Client: The site on the bacterial toxin Doc is mostly helical, with alanines, leucines, a valine and a methionine lying among acidic and basic side chains. How does a minibinder cover the greasy parts while accommodating the charges?

The target sequence is MSKREYLTLADTLAMHAVLIRKYGGAPGIRDVGALESALYRPQTGYYVDVIQEAAALLESLAINHLFVDGNKRVSFAVTDTFLRLNGYRFAISANEIHAKFIELYDAGRFRFDVLEQWLRQVVQPTPLPCT

The 94-residue starting binder is SVEAVIEQAKSVIKHIIVFLKIVAPSEELRRVEERFKKLEARGITLEEATEILRKLQKLLREAKARLPEFDDMLDLFIEIAQLAIENLERELRQ

Predicted starting complex, target first:
Amino acid sequence: MSKREYLTLADTLAMHAVLIRKYGGAPGIRDVGALESALYRPQTGYYVDVIQEAAALLESLAINHLFVDGNKRVSFAVTDTFLRLNGYRFAISANEIHAKFIELYDAGRFRFDVLEQWLRQVVQPTPLPCT
Amino acid sequence: SVEAVIEQAKSVIKHIIVFLKIVAPSEELRRVEERFKKLEARGITLEEATEILRKLQKLLREAKARLPEFDDMLDLFIEIAQLAIENLERELRQ
């Protein structure tokens, strides 16, 4: 709990398989090396906190077309899991997150700097259980 | 491969334990974590990984019954655990 938890290639492949099973689409990875690089990017020591790490992860997974299908859905699931494993959460609804993804994608603004600014507004520490 | 399936199971087990320690700590979770660490130190078997995952699924379902604010993540982990169990059981059958 005192150190950052990062998702592995194995975690991400399991999430992708579950999401394809649930929502449909073709299985398959287009570029395993790029996927490994995307998962390593937040671990390089370049980023100052969990929010910057999440922004880097989200950008790399969403825009590099790493899977045949489900790239946006996987990028969200992996990033959401990363945040939750490290004591953070999105404080807005899934519908609001989806709407923001579409807005940024359509505007050509799905980039690290914009994502970091957005995540700082909508991600909060996870409330601890009262009991 | 057997090794790849075990590595996936270990990663899934670790991350479910980390998540549950944050949102739904319990004595039973602590015992599961202790057992997992001992098994991992000496090389966990396909059967032992399956056993741990089934115990964690039970804890995830119990947490889901009382933590509606985490329903989406608890469902995801239940499904990921199920996929890992299916892969382990396939290897056990050869």

Consultant: It starts with helix 1 against the target's Leu7, Asp11 and Leu85, and helix 4 across the target's Ala14, Met15 and Val18, with salt bridges to Doc's Arg21 and Arg84. Every structure and effect here comes from computational prediction, not measurement. Each variant changes the binder and is compared with the working design, the best one so far.

Client: What does K21L/V23L do?

Consultant: Predicted affinity is far lower. In the starting binder, Lys21 has no steady partner and Val23 only grazes the target's Pro129. The variant cannot be placed reliably, and those sparse helix 1 contacts do not explain why.

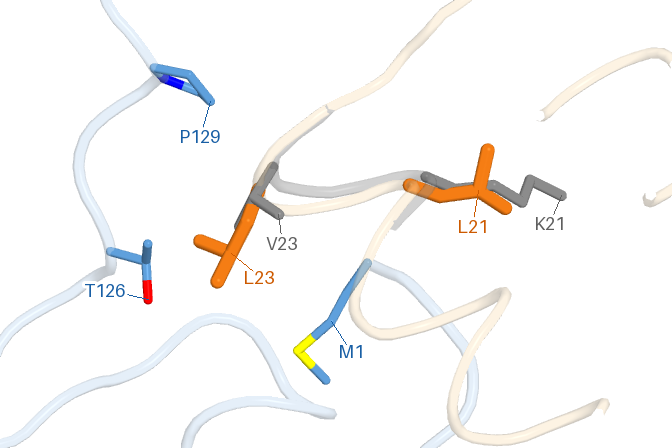
K21L/V23L near target Met1, Thr126 and Pro129, with old side chains gray, new ones orange and target residues blue. Throughout, dashed lines are the polar contacts of just the one model drawn; the text counts only contacts that most of the models share.

Client: And H15D/L83Y?

Consultant: The calculation strongly favors it, and it becomes the working design. On helix 4, Leu83 touches only the target's Ala14, whereas Tyr83 covers Doc's Ala14, Ala17 and Val18. Small alanines plausibly leave room for a broad ring. On helix 1, Asp15 still meets the target's Leu85, but gives up histidine's contact with Doc's Leu7 and replaces a hydrogen bond to Doc's Asp11 with a close like charge. Binder Lys14 also loses its salt bridge, while binder Gln8 and Ile22 gain contacts. The tyrosine may outweigh a cost, but the changes are not separated.

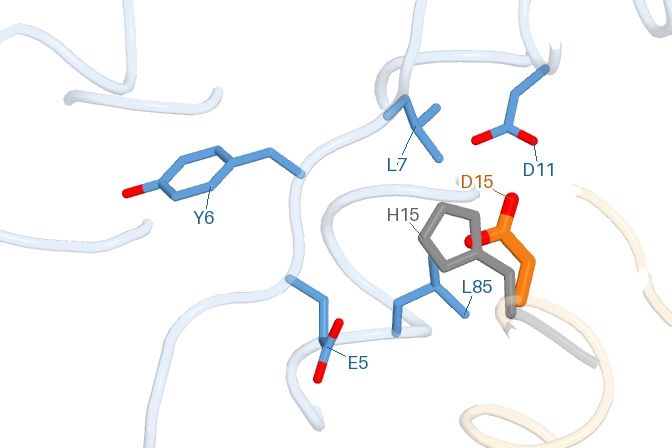
H15D beside target Leu7, Asp11 and Leu85.

Client: How does L76S fare?

Consultant: It is heavily disfavored by the calculation. Leu76, on helix 4, lightly touches the target's Val18, Ala77 and Thr81, and with serine no dependable complex emerges. A short polar side chain probably leaves this largely nonpolar patch uncovered.

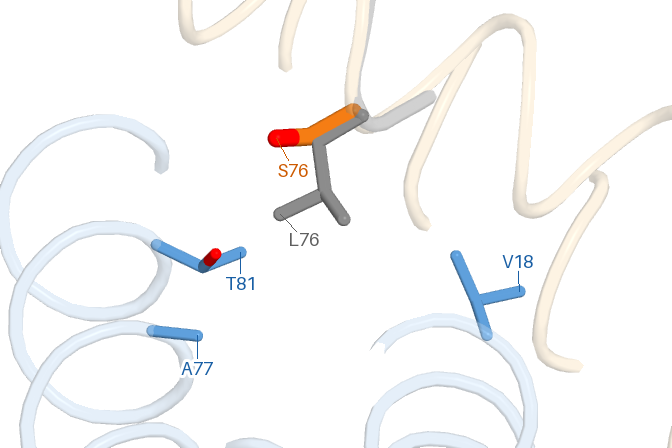
L76S overlaid on the earlier pose, near target Val18, Ala77 and Thr81.

Client: What about I80Y, one turn along?

Consultant: Predicted affinity is much lower. Binder Ile80 rests against the target's Met15, a good nonpolar match. The variant's placement is uncertain, so crowding by the larger ring is only a possible cause.

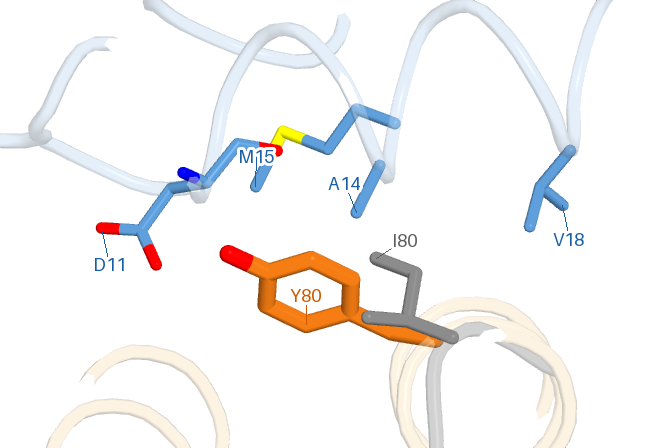
I80Y overlaid on the earlier pose, near target Ala14, Met15 and Val18.

Client: What happens with Q8M/F19R?

Consultant: The calculation strongly disfavors the pair. On helix 1, Gln8 lies against the target's Ala10 and Ala14 and hydrogen-bonds to the former's backbone, while Phe19 leans on Doc's Arg84. The variant has no trustworthy pose. Methionine cannot supply that bond, and arginine would face another positive charge, so either could be responsible.

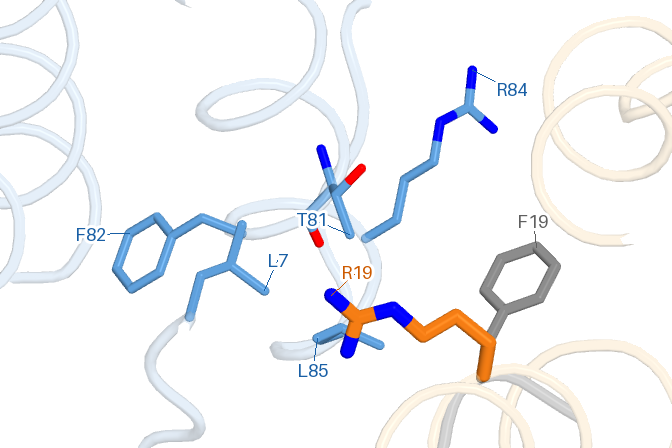
F19R overlaid on the earlier pose, near target Thr81, Arg84 and Leu85.

Client: And Q8F/M73Q?

Consultant: This gives far lower predicted affinity. Binder Phe8 still covers the target's Ala10 and Ala14 but lacks the backbone hydrogen bond. On helix 4, Met73 lies across Doc's Asp80, Thr81 and Arg84; Gln73 keeps the arginine contact and hydrogen-bonds to the threonine, but leaves the aspartate. The lost bond or the lost nonpolar bulk may matter more than the new contacts.

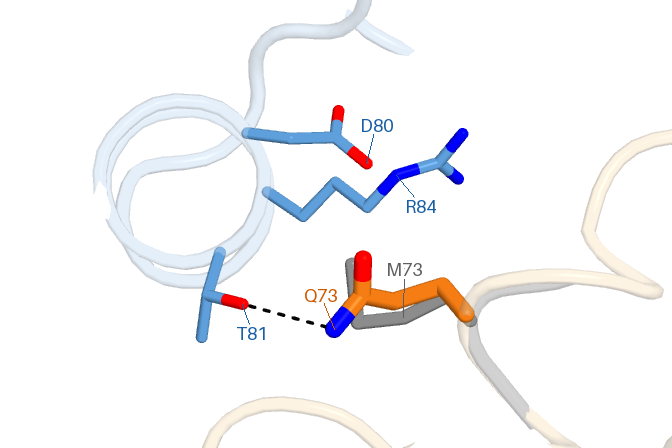
M73Q beside target Asp80, Thr81 and Arg84.

Client: What does S11N do alone?

Consultant: Predicted affinity is sharply lower. Ser11, on helix 1, hydrogen-bonds to the target's Thr8 and Asp11, whereas Asn11 merely touches the threonine. Polarity alone seems insufficient, since the longer amide apparently cannot reproduce the hydroxyl's geometry.

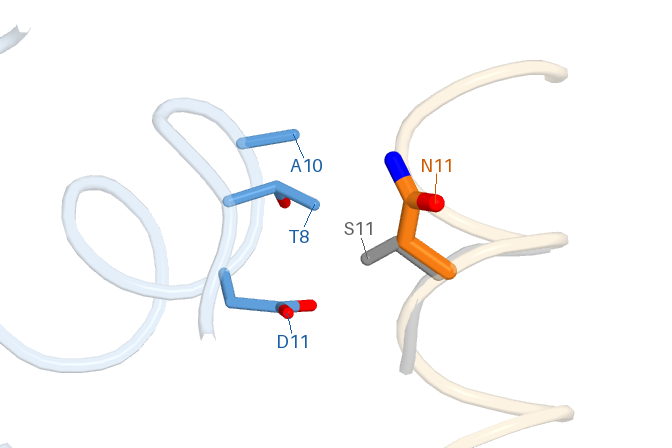
S11N beside target Thr8, Ala10 and Asp11.

Client: How about S11K/E79D?

Consultant: It is strongly disfavored by the calculation. The changes remove the binder's hydrogen-bonding serine and shorten Glu79 on helix 4, which touches the target's Val18 and forms a salt bridge with Doc's Lys22. No reliable arrangement is predicted. Given S11N, losing the serine could be enough, though the aspartate may contribute.

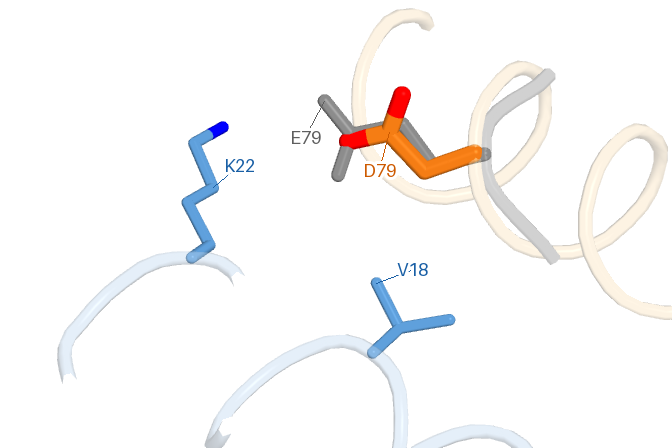
E79D near target Val18 and Lys22.

Client: What is the effect of F19Y?

Consultant: Predicted affinity is higher, and Tyr19 joins the working design. Both rings lie against the target's Arg84, and binder Phe77 loses a contact with Doc's Thr81. A hydroxyl may suit the polar surroundings of an arginine, but no new hydrogen bond appears, so the contacts leave the gain unexplained.

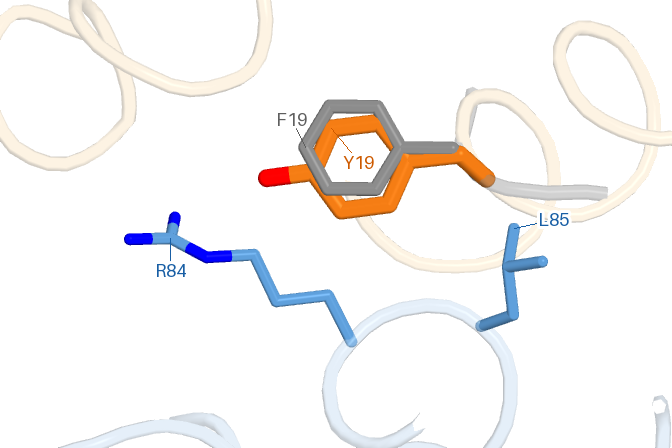
F19Y beside target Arg84 and Leu85.

Client: And D15Q/F70I?

Consultant: The calculation puts its affinity far lower. Binder Gln15 touches the target's Asp11 without the charge conflict, but no longer reaches Doc's Leu85. In the binder's loop, Phe70 rests on the target's Thr126, while Ile70 only brushes Doc's Arg84. Lost packing at either position could outweigh the relief from repulsion.

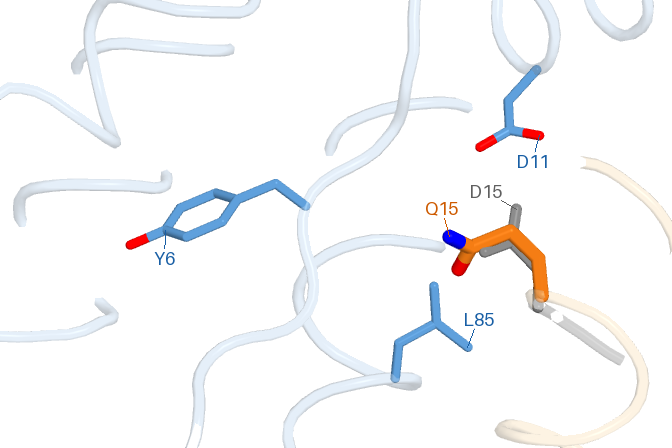
D15Q near target Tyr6, Asp11 and Leu85.

Client: Where does M73E/E79Y land?

Consultant: Far below the working design in predicted affinity. Binder Glu73 would bring a negative charge near the target's Asp80, where methionine packs, and Tyr79 cannot keep the salt bridge to Doc's Lys22. Both explanations are inferences, as the variant has no well-defined pose.

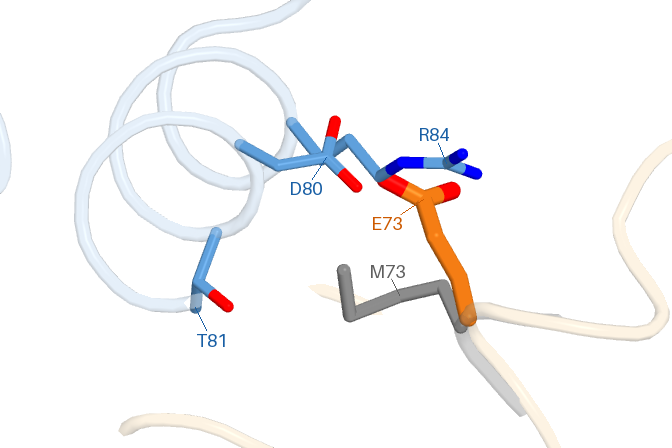
M73E overlaid on the earlier pose, near target Asp80, Thr81 and Arg84.

Client: What about D15H/V23I?

Consultant: Predicted affinity is about the same, so the working design stays. Binder His15 replaces the like-charge contact with hydrogen bonds to the target's Asp11 and Tyr6 backbone, and touches Doc's Leu7 and Leu85. Binder Ile23, like valine, only skims the target's Pro129. Better-looking contacts bring no net gain in this pairing.

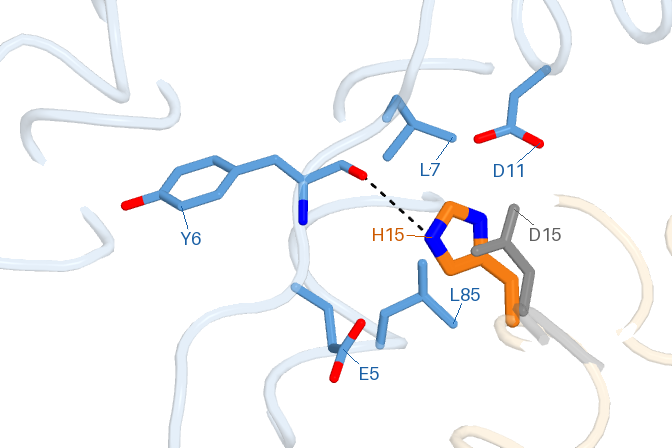
D15H beside target Tyr6, Leu7, Asp11 and Leu85.

Client: How does Y19V/Y83I compare?

Consultant: The calculation heavily disfavors it. The binder loses one ring from the target's Arg84 and another from Doc's Ala14, Ala17 and Val18, and no convincing complex remains. Smaller branched side chains probably cannot span those surfaces, though each change's share is unknown.

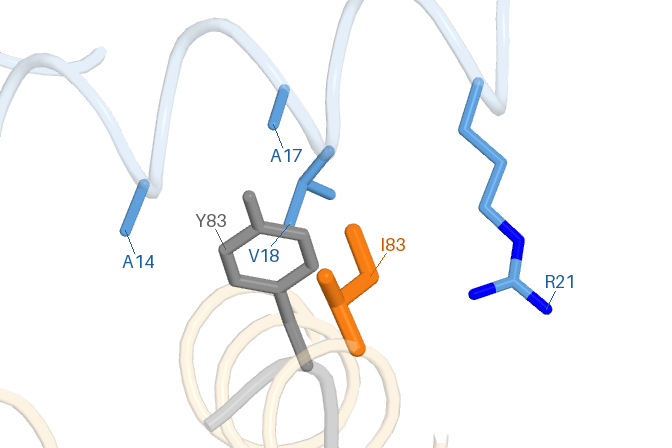
Y83I near target Ala14, Ala17, Val18 and Arg21.

Client: And D72A/F77Q?

Consultant: Predicted affinity is much lower. On helix 4, Asp72 forms a salt bridge with the target's Arg84 despite lying near Doc's Asp80, and Phe77 grazes the target's Thr81 and Leu85. Neither replacement holds a steady contact. Binder Tyr19 gains a hydrogen bond to that arginine, apparently too little to offset losing the bridge, the ring or both.

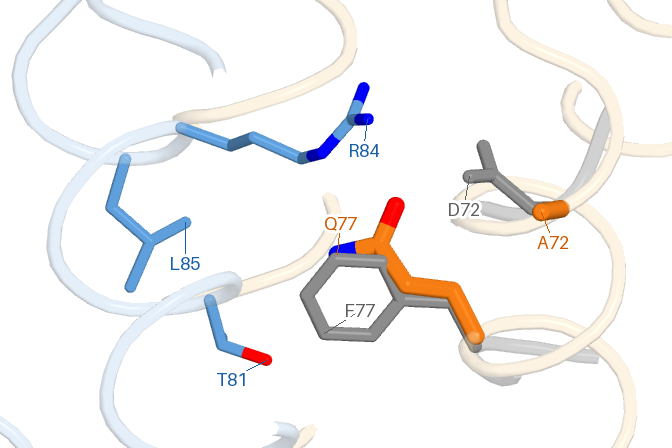
D72A/F77Q near target Thr81, Arg84 and Leu85.

Client: What does D72N/E79Q give?

Consultant: A large drop in predicted affinity. The amides keep roughly the acids' shapes but lack the charges that pair with the target's Arg84 and Lys22, and the binder's position becomes uncertain. This suggests that at least one of those charges matters.

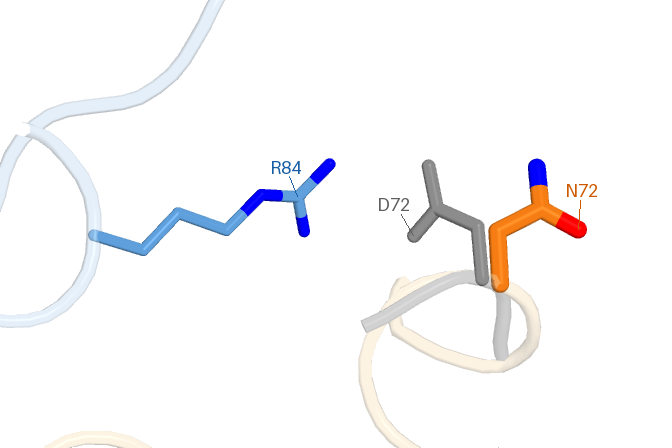
D72N overlaid on the earlier pose, near target Arg84.

Client: How about D15H/L76F?

Consultant: It is favored by the calculation, and both changes enter the working design. Binder His15 again hydrogen-bonds to the target's Asp11 and Tyr6 backbone. Where Leu76 makes only glancing contact, Phe76 settles against Doc's Met15, Val18, Leu19 and Ala77. Since D15H brings no gain alongside V23I, filling this hydrophobic patch is the likelier cause, although L76F is never seen alone.

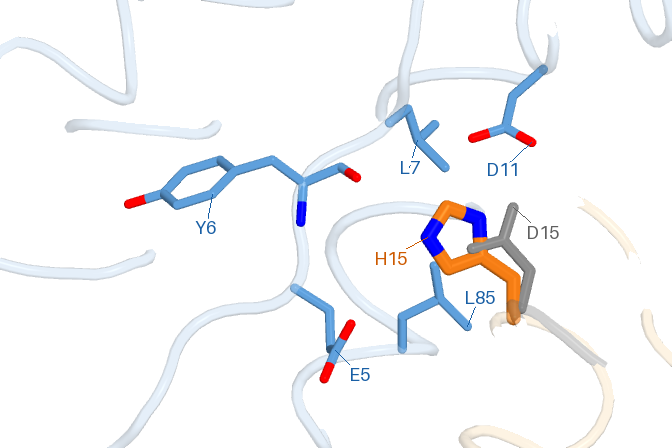
D15H among target Glu5, Tyr6, Leu7, Asp11 and Leu85.

Client: What happens with I22Q/M73I?

Consultant: Predicted affinity is essentially unchanged, and neither change is kept. On helix 1, Gln22 trades isoleucine's packing against the target's Leu85 for hydrogen bonds to the backbone of Doc's Arg84 and Leu85. Binder Ile73 retains methionine's contact with that arginine but leaves the target's Thr81. The effects may be small or may cancel.

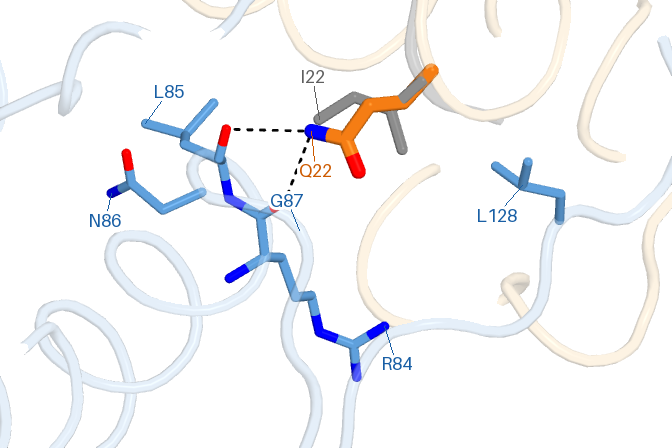
I22Q near target Arg84, Leu85 and Gly87.

Client: And D75Q?

Consultant: The calculation has no real preference, so Asp75 stays. Neither side chain at this helix 4 position steadily contacts Doc, which probably explains the tolerance. Binder Glu79 slips off the target's Val18 without evident cost.

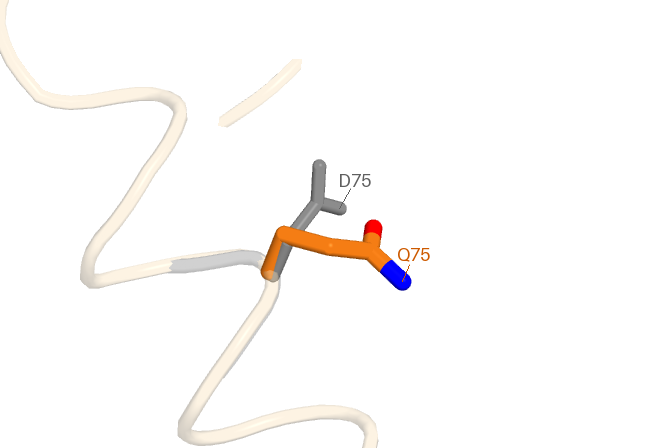
D75Q, with no target residue close enough to draw.

Client: What about E3P/E79D?

Consultant: Predicted affinity is about level, and the working design is retained. Position 3 on helix 1 has no steady target partner either way. Binder Asp79 still touches the target's Val18 but loses the salt bridge to Doc's Lys22. That bridge therefore looks dispensable here, pointing toward the serine change as the problem in S11K/E79D.

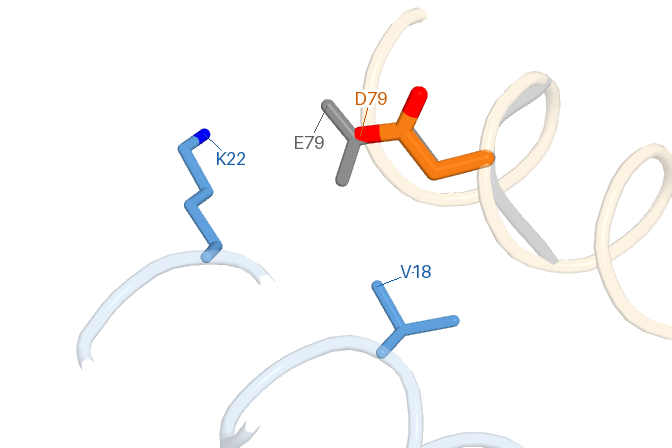
E79D beside target Val18 and Lys22.

Client: Which design ranks best overall?

Consultant: The one carrying F19Y/L76F/L83Y, with position 15 back at its original histidine. Its predicted affinity is far higher than the start's, and its interface is modelled with confidence.

Its sequence is SVEAVIEQAKSVIKHIIVYLKIVAPSEELRRVEERFKKLEARGITLEEATEILRKLQKLLREAKARLPEFDDMLDFFIEIAQYAIENLERELRQ

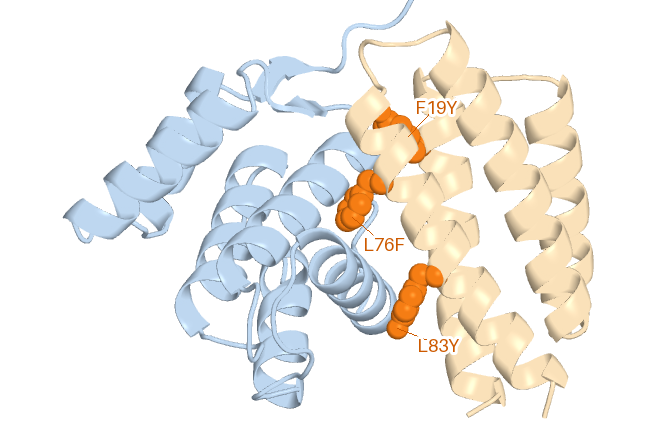
The final complex, with the target pale blue, the binder pale orange and the side chains of F19Y/L76F/L83Y as orange spheres.

Client: So what does this target want from a binder?

Consultant: The predictions favor broad nonpolar cover from helix 4: phenylalanine at 76 against the target's Met15, Val18, Leu19 and Ala77, a compact isoleucine at 80 on that methionine, and tyrosine at 83 over Doc's Ala14, Ala17 and Val18. Around the target's Arg84, they favor the binder's Tyr19, an acid at 72 and a nonpolar side chain at 73. Doc's Asp11 is met by the small hydroxyl of binder Ser11 and, in the best design, by His15. That design also keeps Gln8's backbone hydrogen bond, Phe70 in the loop, and Glu86, never varied, paired with the target's Arg21.

The clearest things to avoid are serine at binder position 76, tyrosine at 80 and longer side chains at 11. Paired changes also argue against shrinking both tyrosines, neutralizing both acids at 72 and 79, or putting like charges at 19 and 73. Positions 3, 22 and 75 appear more forgiving in the predictions, as does a shorter acid at 79.